# A nanobody against a cupin domain

The surface covered by this nanobody was a patchwork of loops and short stretches of strand, mixing charged and hydrophobic side chains, on a cupin domain-containing protein from Oceanospirillaceae. All structures and changes in binding described here came from computation, not experiment.

Target sequence: MTRIDLIKMEGARVARISLAPGEISPNHYHTEVVENVVCLAGKLEIRFDDSSKTEVLVPGNIYEIKPEEPHFLINLCDSTSEYLLVQKGAYDFVPAQ

Starting nanobody: QVQLQESGGGLVQPGGSLRLSCSASGSTIIFPNMGWYRQALGKQRELVANISPRGSTLYIDSVKGRFTISRDNAKNMVYLQMNSLKPEDTAVYFCNAMVPDEDDPELVEYYWGQGTQVTVSS

Folding the sequences together gives this model.
């Protein structure tokens, strides 16, 4: 996967992320960050580690992930998928265990 | 630094079974996700199965009900039980681990084993 940081400051982070076919993002959560996933290209699925909940995103779809929700993304396409990751709040990164 | 080694590949008849194993060495951390990918001749590497540190699993549709991924965090092992094998399962199977970057843990490096050949042929 690739990541390009567009904004990286206290209380706000925005990045553009690309996933190759079949690639997944890290399984993780944030303790205080509200995170919005904006699909830019391809087709993505958000999976929540502590529930059977899934969300499918196509370009233009937006999904808000609340704090304390372990999750990861998967590229459902045969081509590269891209998304914008918009994070608001006191940043941390907690690997799901 | 992180080294992955697959084993358990081989030649099997349609309907047969194989169990793949992968050992991870070079780190004492529990990886966030581990998985199996496969690459058939002339095709791109594709996800087969993934498992989270807590044991949550993901399978591609073509292997659901036939393949089972599991992990042993104490031994840094991941396994793929493959049942009811079909000729289209013929591929090189790669173990995968995601290692968060020390400076920016949202960046991950993907580590791959060298692969183990699985051939399903009568």

Residues are numbered sequentially along each chain, not by an antibody scheme. Each candidate was made from, and compared with, the best design so far, called the reference. Mutations were always in the binder.

## 1. Positions 54, 106 and 107

Given leucine in place of both Arg54 and Glu106, and valine in place of Leu107, the binder was predicted to bind worse. No reliable pose emerged. In the reference, CDR2's Arg54 hydrogen-bonded to the backbone of target Gln97, while CDR3's Glu106 formed a salt bridge with target Arg3 and hydrogen bonds to Gln87 and Tyr91. Leucine can do neither job, although no single mutation could be blamed.

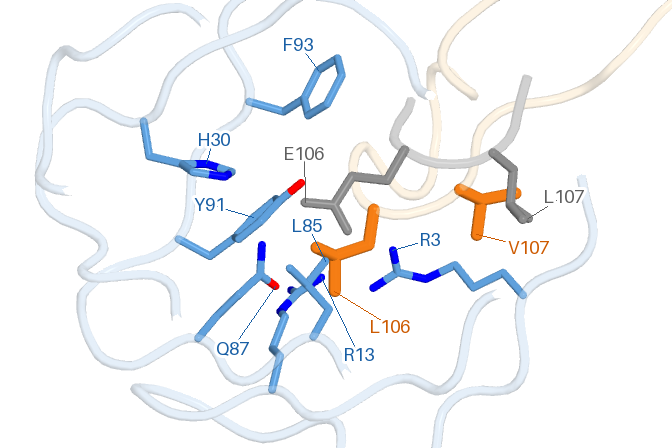
Leucine in place of Glu106 and valine in place of Leu107 near target Arg3, Arg13 and Tyr91, with old side chains gray, new ones orange and target residues blue. Throughout, dashed lines are the polar contacts of just the one model drawn; the text follows the consensus of the predictions, so the two can differ.

## 2. Positions 33, 98 and 106

With leucine in place of Asn33, valine in place of Met98 and tyrosine in place of Glu106, predicted recognition deteriorated. The complex could not be modelled dependably. CDR1's Asn33 had hydrogen-bonded to the backbone of target Asn27, and CDR3's Met98 had rested on target Ile24 and Pro26. Losing a polar group, some reach or the glutamate's charge might each have mattered.

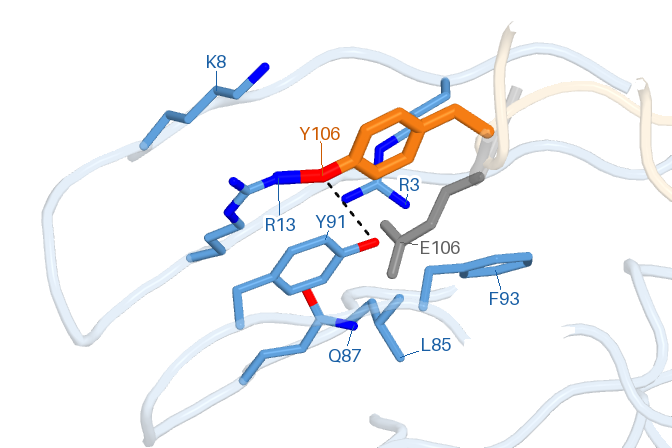
Tyrosine in place of Glu106, near target Arg3, Arg13, Tyr91 and Phe93.

## 3. Position 110

The candidate with glutamate in place of Tyr110 bound less strongly than the reference in the prediction. Its placement was uncertain. The CDR3 tyrosine had lain against target Met1 and Glu23 and hydrogen-bonded to the Ile24 backbone. Glutamate probably gave up that packing while bringing like charges together.

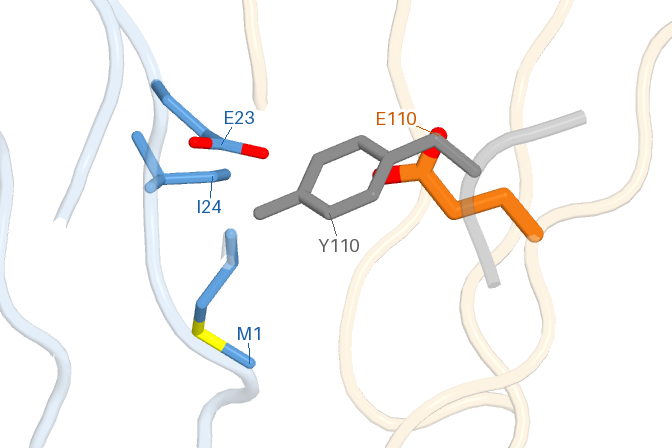
Glutamate in place of Tyr110, beside target Met1, Glu23 and Ile24.

## 4. Positions 56, 105 and 110

Following the introduction of leucine in place of Ser56, phenylalanine in place of Pro105 and isoleucine in place of Tyr110, the computed complex was less stable. No clear arrangement was found. Ser56 had only grazed target Asp49, but Pro105 had rested on target Phe93. Isoleucine, though uncharged, could not supply the tyrosine's ring or hydroxyl, one possible cause among several.

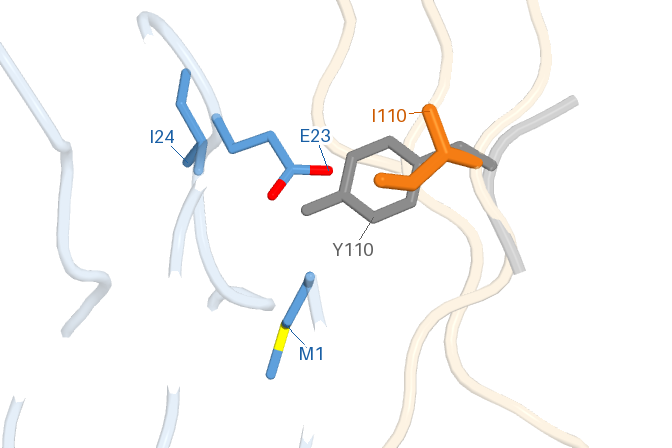
Isoleucine in place of Tyr110, beside target Met1, Glu23 and Ile24.

## 5. Positions 53, 105 and 108

All told, phenylalanine in place of Pro53, tryptophan in place of Pro105 and methionine in place of Val108 weakened predicted binding. The pose was unresolved. Pro53 had touched target Ala96 and Gln97, and Val108 target Met1 and Pro26. Larger side chains may have crowded these sites, and removing two prolines may have loosened the binder's loops.

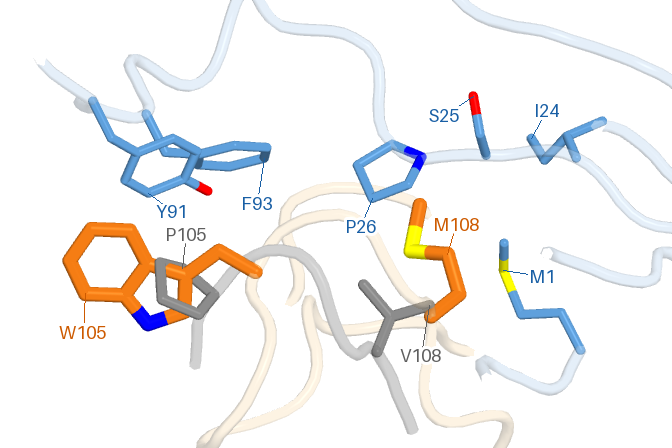
Methionine in place of Val108 and tryptophan in place of Pro105, near target Met1, Pro26 and Phe93.

## 6. Position 58

Given tyrosine in place of Leu58, the binder was expected to bind better. The CDR2 leucine had contacted target Arg47 and Ile74, whereas the ring lay across Ile74 and Leu76, suggesting that this hydrophobic patch suited a broader side chain. Binder Ser52 and Ser56 also settled against target Phe72, and the Arg54 backbone gained a hydrogen bond to target Asp49. This candidate became the reference.

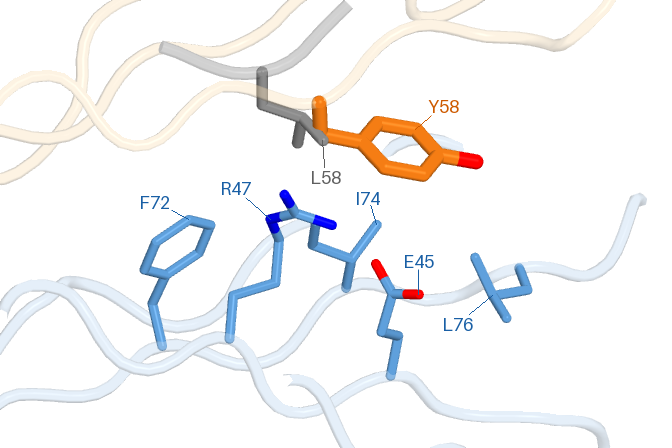
Tyrosine in place of Leu58, near target Arg47, Ile74 and Leu76.

## 7. Position 57

With valine in place of Thr57, predicted recognition continued essentially unaltered. Both residues hydrogen-bonded to target Arg47 through their own backbone, which probably explained why the hydroxyl was dispensable. Threonine was retained.

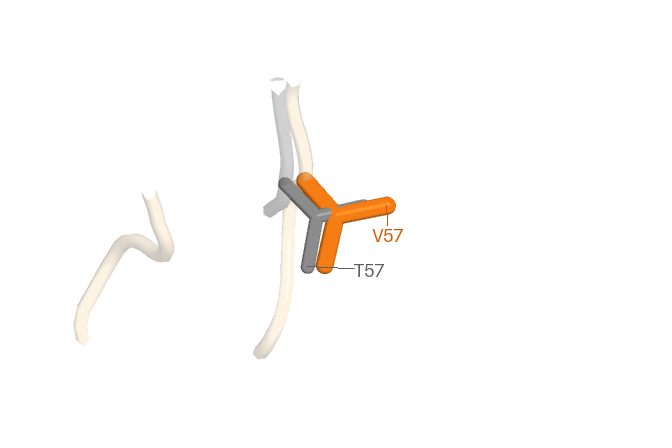
Valine in place of Thr57, with no target residue close enough to be drawn.

## 8. Positions 53, 58 and 104

The candidate with arginine in place of Pro53, leucine in place of Tyr58 and serine in place of Asp104 was computed to bind far less strongly. It had no convincing pose. Asp104 had made no steady contact in the reference, so suspicion fell on undoing the aromatic gain and on placing a long, charged chain where proline had met target Asn27, Ala96 and Gln97.

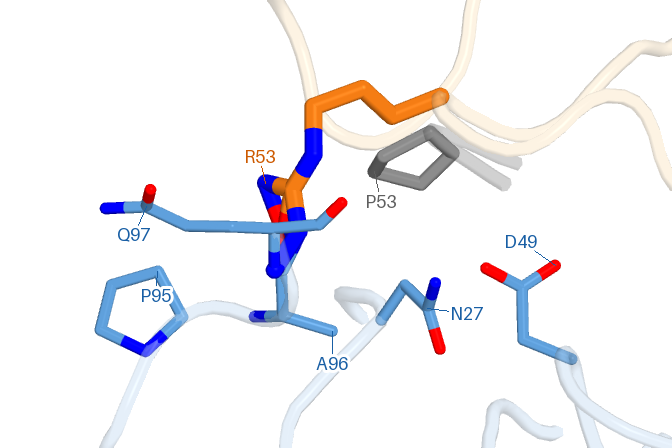
Arginine in place of Pro53, near target Asn27, Ala96 and Gln97.

## 9. Position 54

With tryptophan in place of Arg54, the modelled complex was far less stable. The binder could not be placed with confidence. Arginine had lain against target Asp49 and bonded to it through the backbone. Tryptophan has the same backbone, so the likelier problem was a rigid, uncharged ring beside the acidic target pair Asp49 and Asp50.

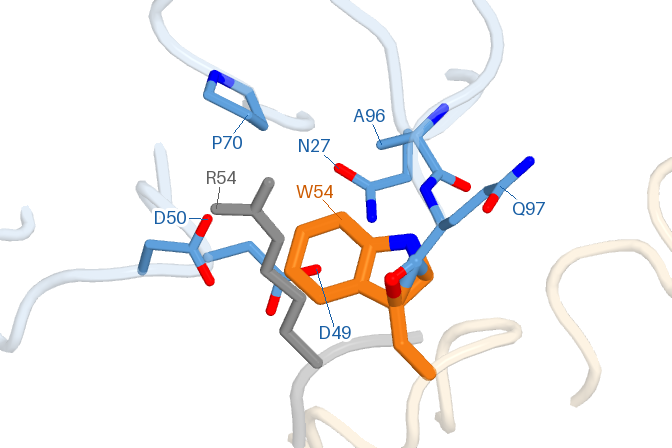
Tryptophan in place of Arg54, near target Asp49, Asp50 and Gln97.

## 10. Position 55

Overall, aspartate in place of Gly55 made predicted binding much weaker. No trustworthy pose remained. Glycine had scarcely touched target Asp49, so lost contacts explained little. The CDR2 turn may have needed glycine's flexibility, or the new charge may have been repelled by the target's acidic loop.

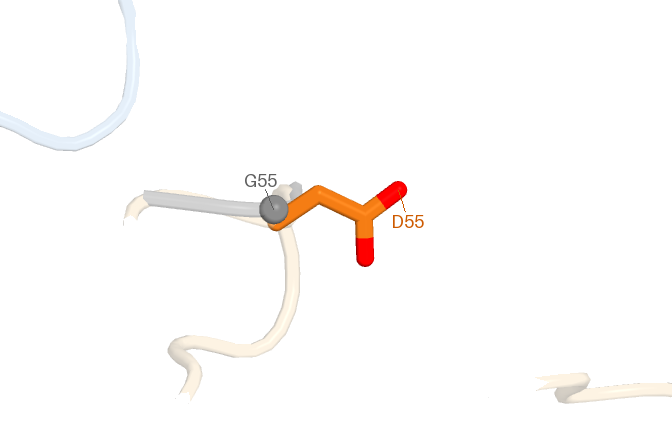
Aspartate in place of Gly55, laid onto the reference pose, with no target residue close enough to be drawn.

## 11. Position 53

Given tryptophan in place of Pro53, the binder was predicted to bind worse. Proline had touched target Asn27, Ala96 and Gln97; the larger ring reached only Gln97. Binder Arg54 traded its backbone hydrogen bond to target Asp49 for a salt bridge, and binder Ser56 left target Phe72. Despite new contacts at target Asn27, the bulk apparently seated CDR2 less well.

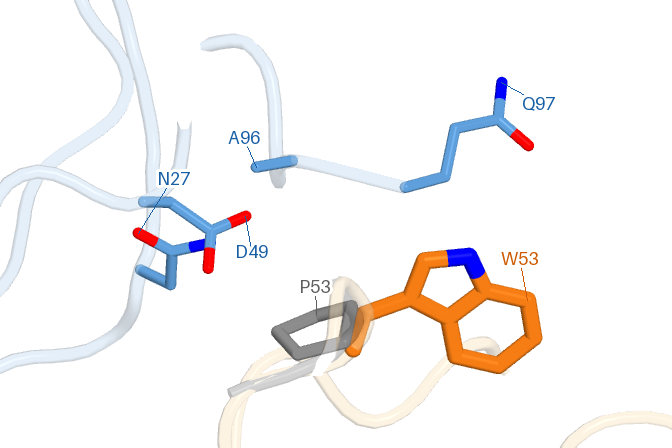
Tryptophan in place of Pro53, near target Asn27, Ala96 and Gln97.

## 12. Positions 33, 50 and 54

With tyrosine in place of Asn33, alanine in place of Asn50 and serine in place of Arg54, computed recognition deteriorated sharply. The binding geometry was left in doubt. Asn33 had bonded to target Asn27, Asn50 had touched target Ile24, and Arg54 had lain against target Asp49. Enlarging the first and trimming the others plausibly disturbed all three sites.

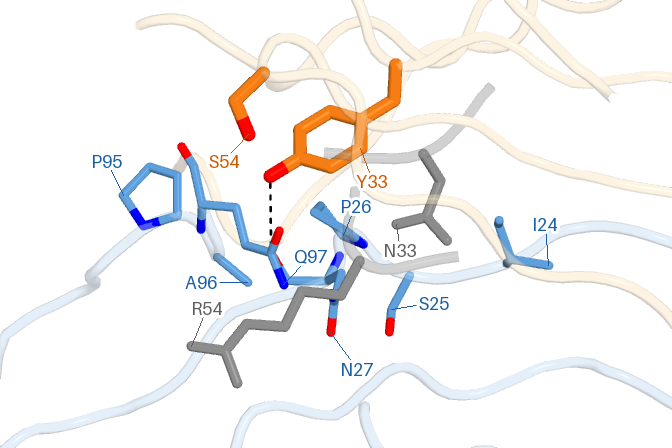
Tyrosine in place of Asn33 and serine in place of Arg54, near target Pro26, Asn27 and Gln97.

## 13. Positions 33, 53 and 56

The candidate with glutamine in place of Asn33, isoleucine in place of Pro53 and asparagine in place of Ser56 was predicted to bind more strongly. Glutamine gave up the bond to the target Asn27 backbone but packed against Asn27 and Phe72. Isoleucine kept contact with target Ala96 and Gln97, and asparagine hydrogen-bonded to target Asp49 and Ser52. These modest changes in size seemingly fitted the surface, though their contributions could not be separated. All three entered the reference.

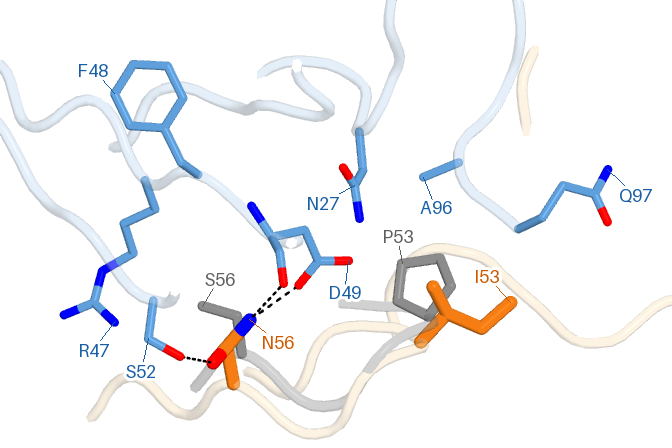
Isoleucine in place of Pro53 and asparagine in place of Ser56, near target Asp49, Ser52, Ala96 and Gln97.

## 14. Position 107

With phenylalanine in place of Leu107, the computed complex was far less stable. The CDR3 leucine had no steady partner. The ring reached target Arg3, but the pose shifted: binder Gln33 and Ser52 left target Phe72, and binder Ser52 lost its hydrogen bond to target Asp49. The new contacts evidently did not compensate.

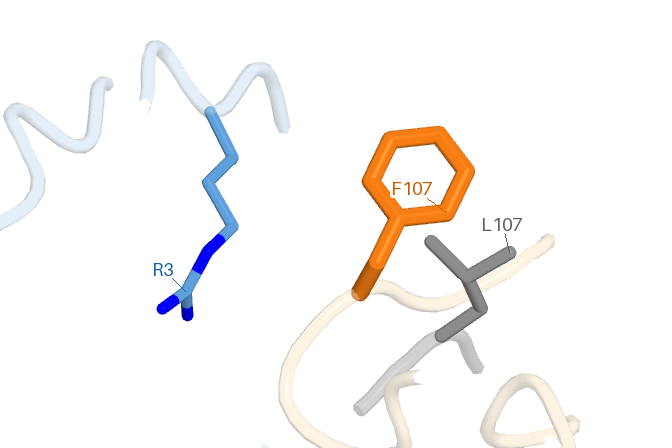
Phenylalanine in place of Leu107, beside target Arg3.

## 15. Positions 32, 50 and 107

Taken together, tyrosine in place of Pro32, leucine in place of Asn50 and phenylalanine in place of Leu107 weakened predicted binding. Tyr32 found no steady partner, Leu50 touched target Phe72 as well as Ile24, and Phe107 met target Met1. Binder Gln33 lost its packing against target Asn27 and Phe72. Phe107, costly alone, may have masked a benefit at position 50.

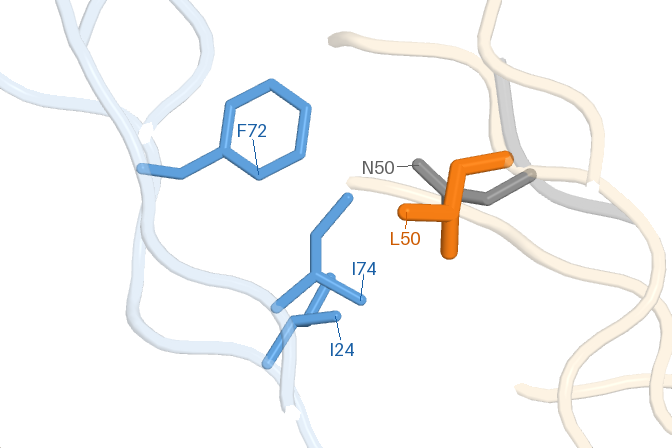
Leucine in place of Asn50, near target Ile24, Phe72 and Ile74.

## 16. Position 58

Given phenylalanine in place of Tyr58, the binder was expected to bind about as well. Both rings covered target Arg47, Ile74 and Leu76, implying that the ring mattered more than its hydroxyl. Tyrosine stayed.

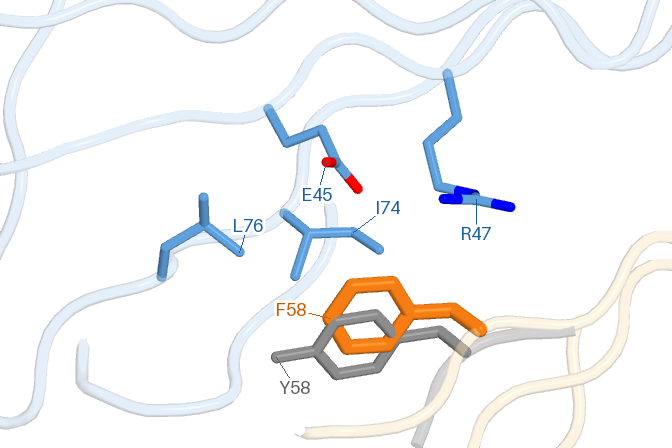
Phenylalanine in place of Tyr58, near target Arg47, Ile74 and Leu76.

## 17. Positions 32, 50 and 56

With isoleucine in place of Pro32, phenylalanine in place of Asn50 and serine in place of Asn56, predicted recognition improved greatly. Phe50 spanned target Ile24 and Phe72, where asparagine had touched only Ile24. Ser56 hydrogen-bonded to target Arg47, replacing asparagine's bonds to target Asp49 and Ser52. Ile32 made no steady contact, but neighboring Phe31 reached target Gln97 and Gln33 gained a hydrogen bond to target Asn27. Better hydrophobic coverage was a plausible, though unisolated, cause. All three mutations were kept.

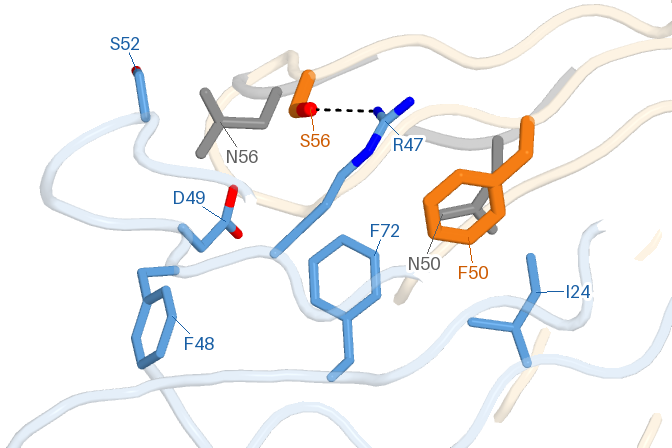
Serine in place of Asn56 and phenylalanine in place of Asn50, near target Ile24, Arg47 and Phe72.

## What the target asked of a binder

Candidate 17 was the best design overall, predicted to bind far better than the starting nanobody, with an interface modelled at moderate confidence.

Final sequence: QVQLQESGGGLVQPGGSLRLSCSASGSTIIFIQMGWYRQALGKQRELVAFISIRGSTYYIDSVKGRFTISRDNAKNMVYLQMNSLKPEDTAVYFCNAMVPDEDDPELVEYYWGQGTQVTVSS

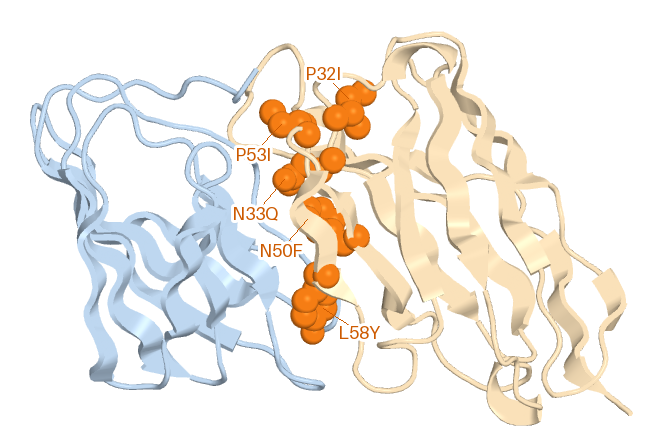
The final complex, with the target pale blue, the binder pale orange and side chains differing from the start as orange spheres.

The predictions favored aromatic coverage of the target's hydrophobic residues: tyrosine or phenylalanine at binder position 58 over Ile74 and Leu76 and, less certainly, phenylalanine at 50 over Ile24 and Phe72. Beside the target's Asp49 and Asp50, they favored keeping binder Arg54 and Gly55, flanked by small polar residues at 52 and 56. Binder Gln33 against target Asn27, and a compact side chain at 53 against target Ala96 and Gln97, completed this side.

In CDR3, they favored keeping Tyr110 at the target's Ile24 backbone. Glu106, paired with target Arg3 and Arg13, also appeared worth preserving, although it was never changed alone.

The predictions argued against tryptophan at binder positions 53 or 54, phenylalanine at 107, and acidic side chains at 55 or 110, near the target's own carboxylates. Added bulk appeared useful where a hydrophobic surface could receive it without unseating the rest of the interface.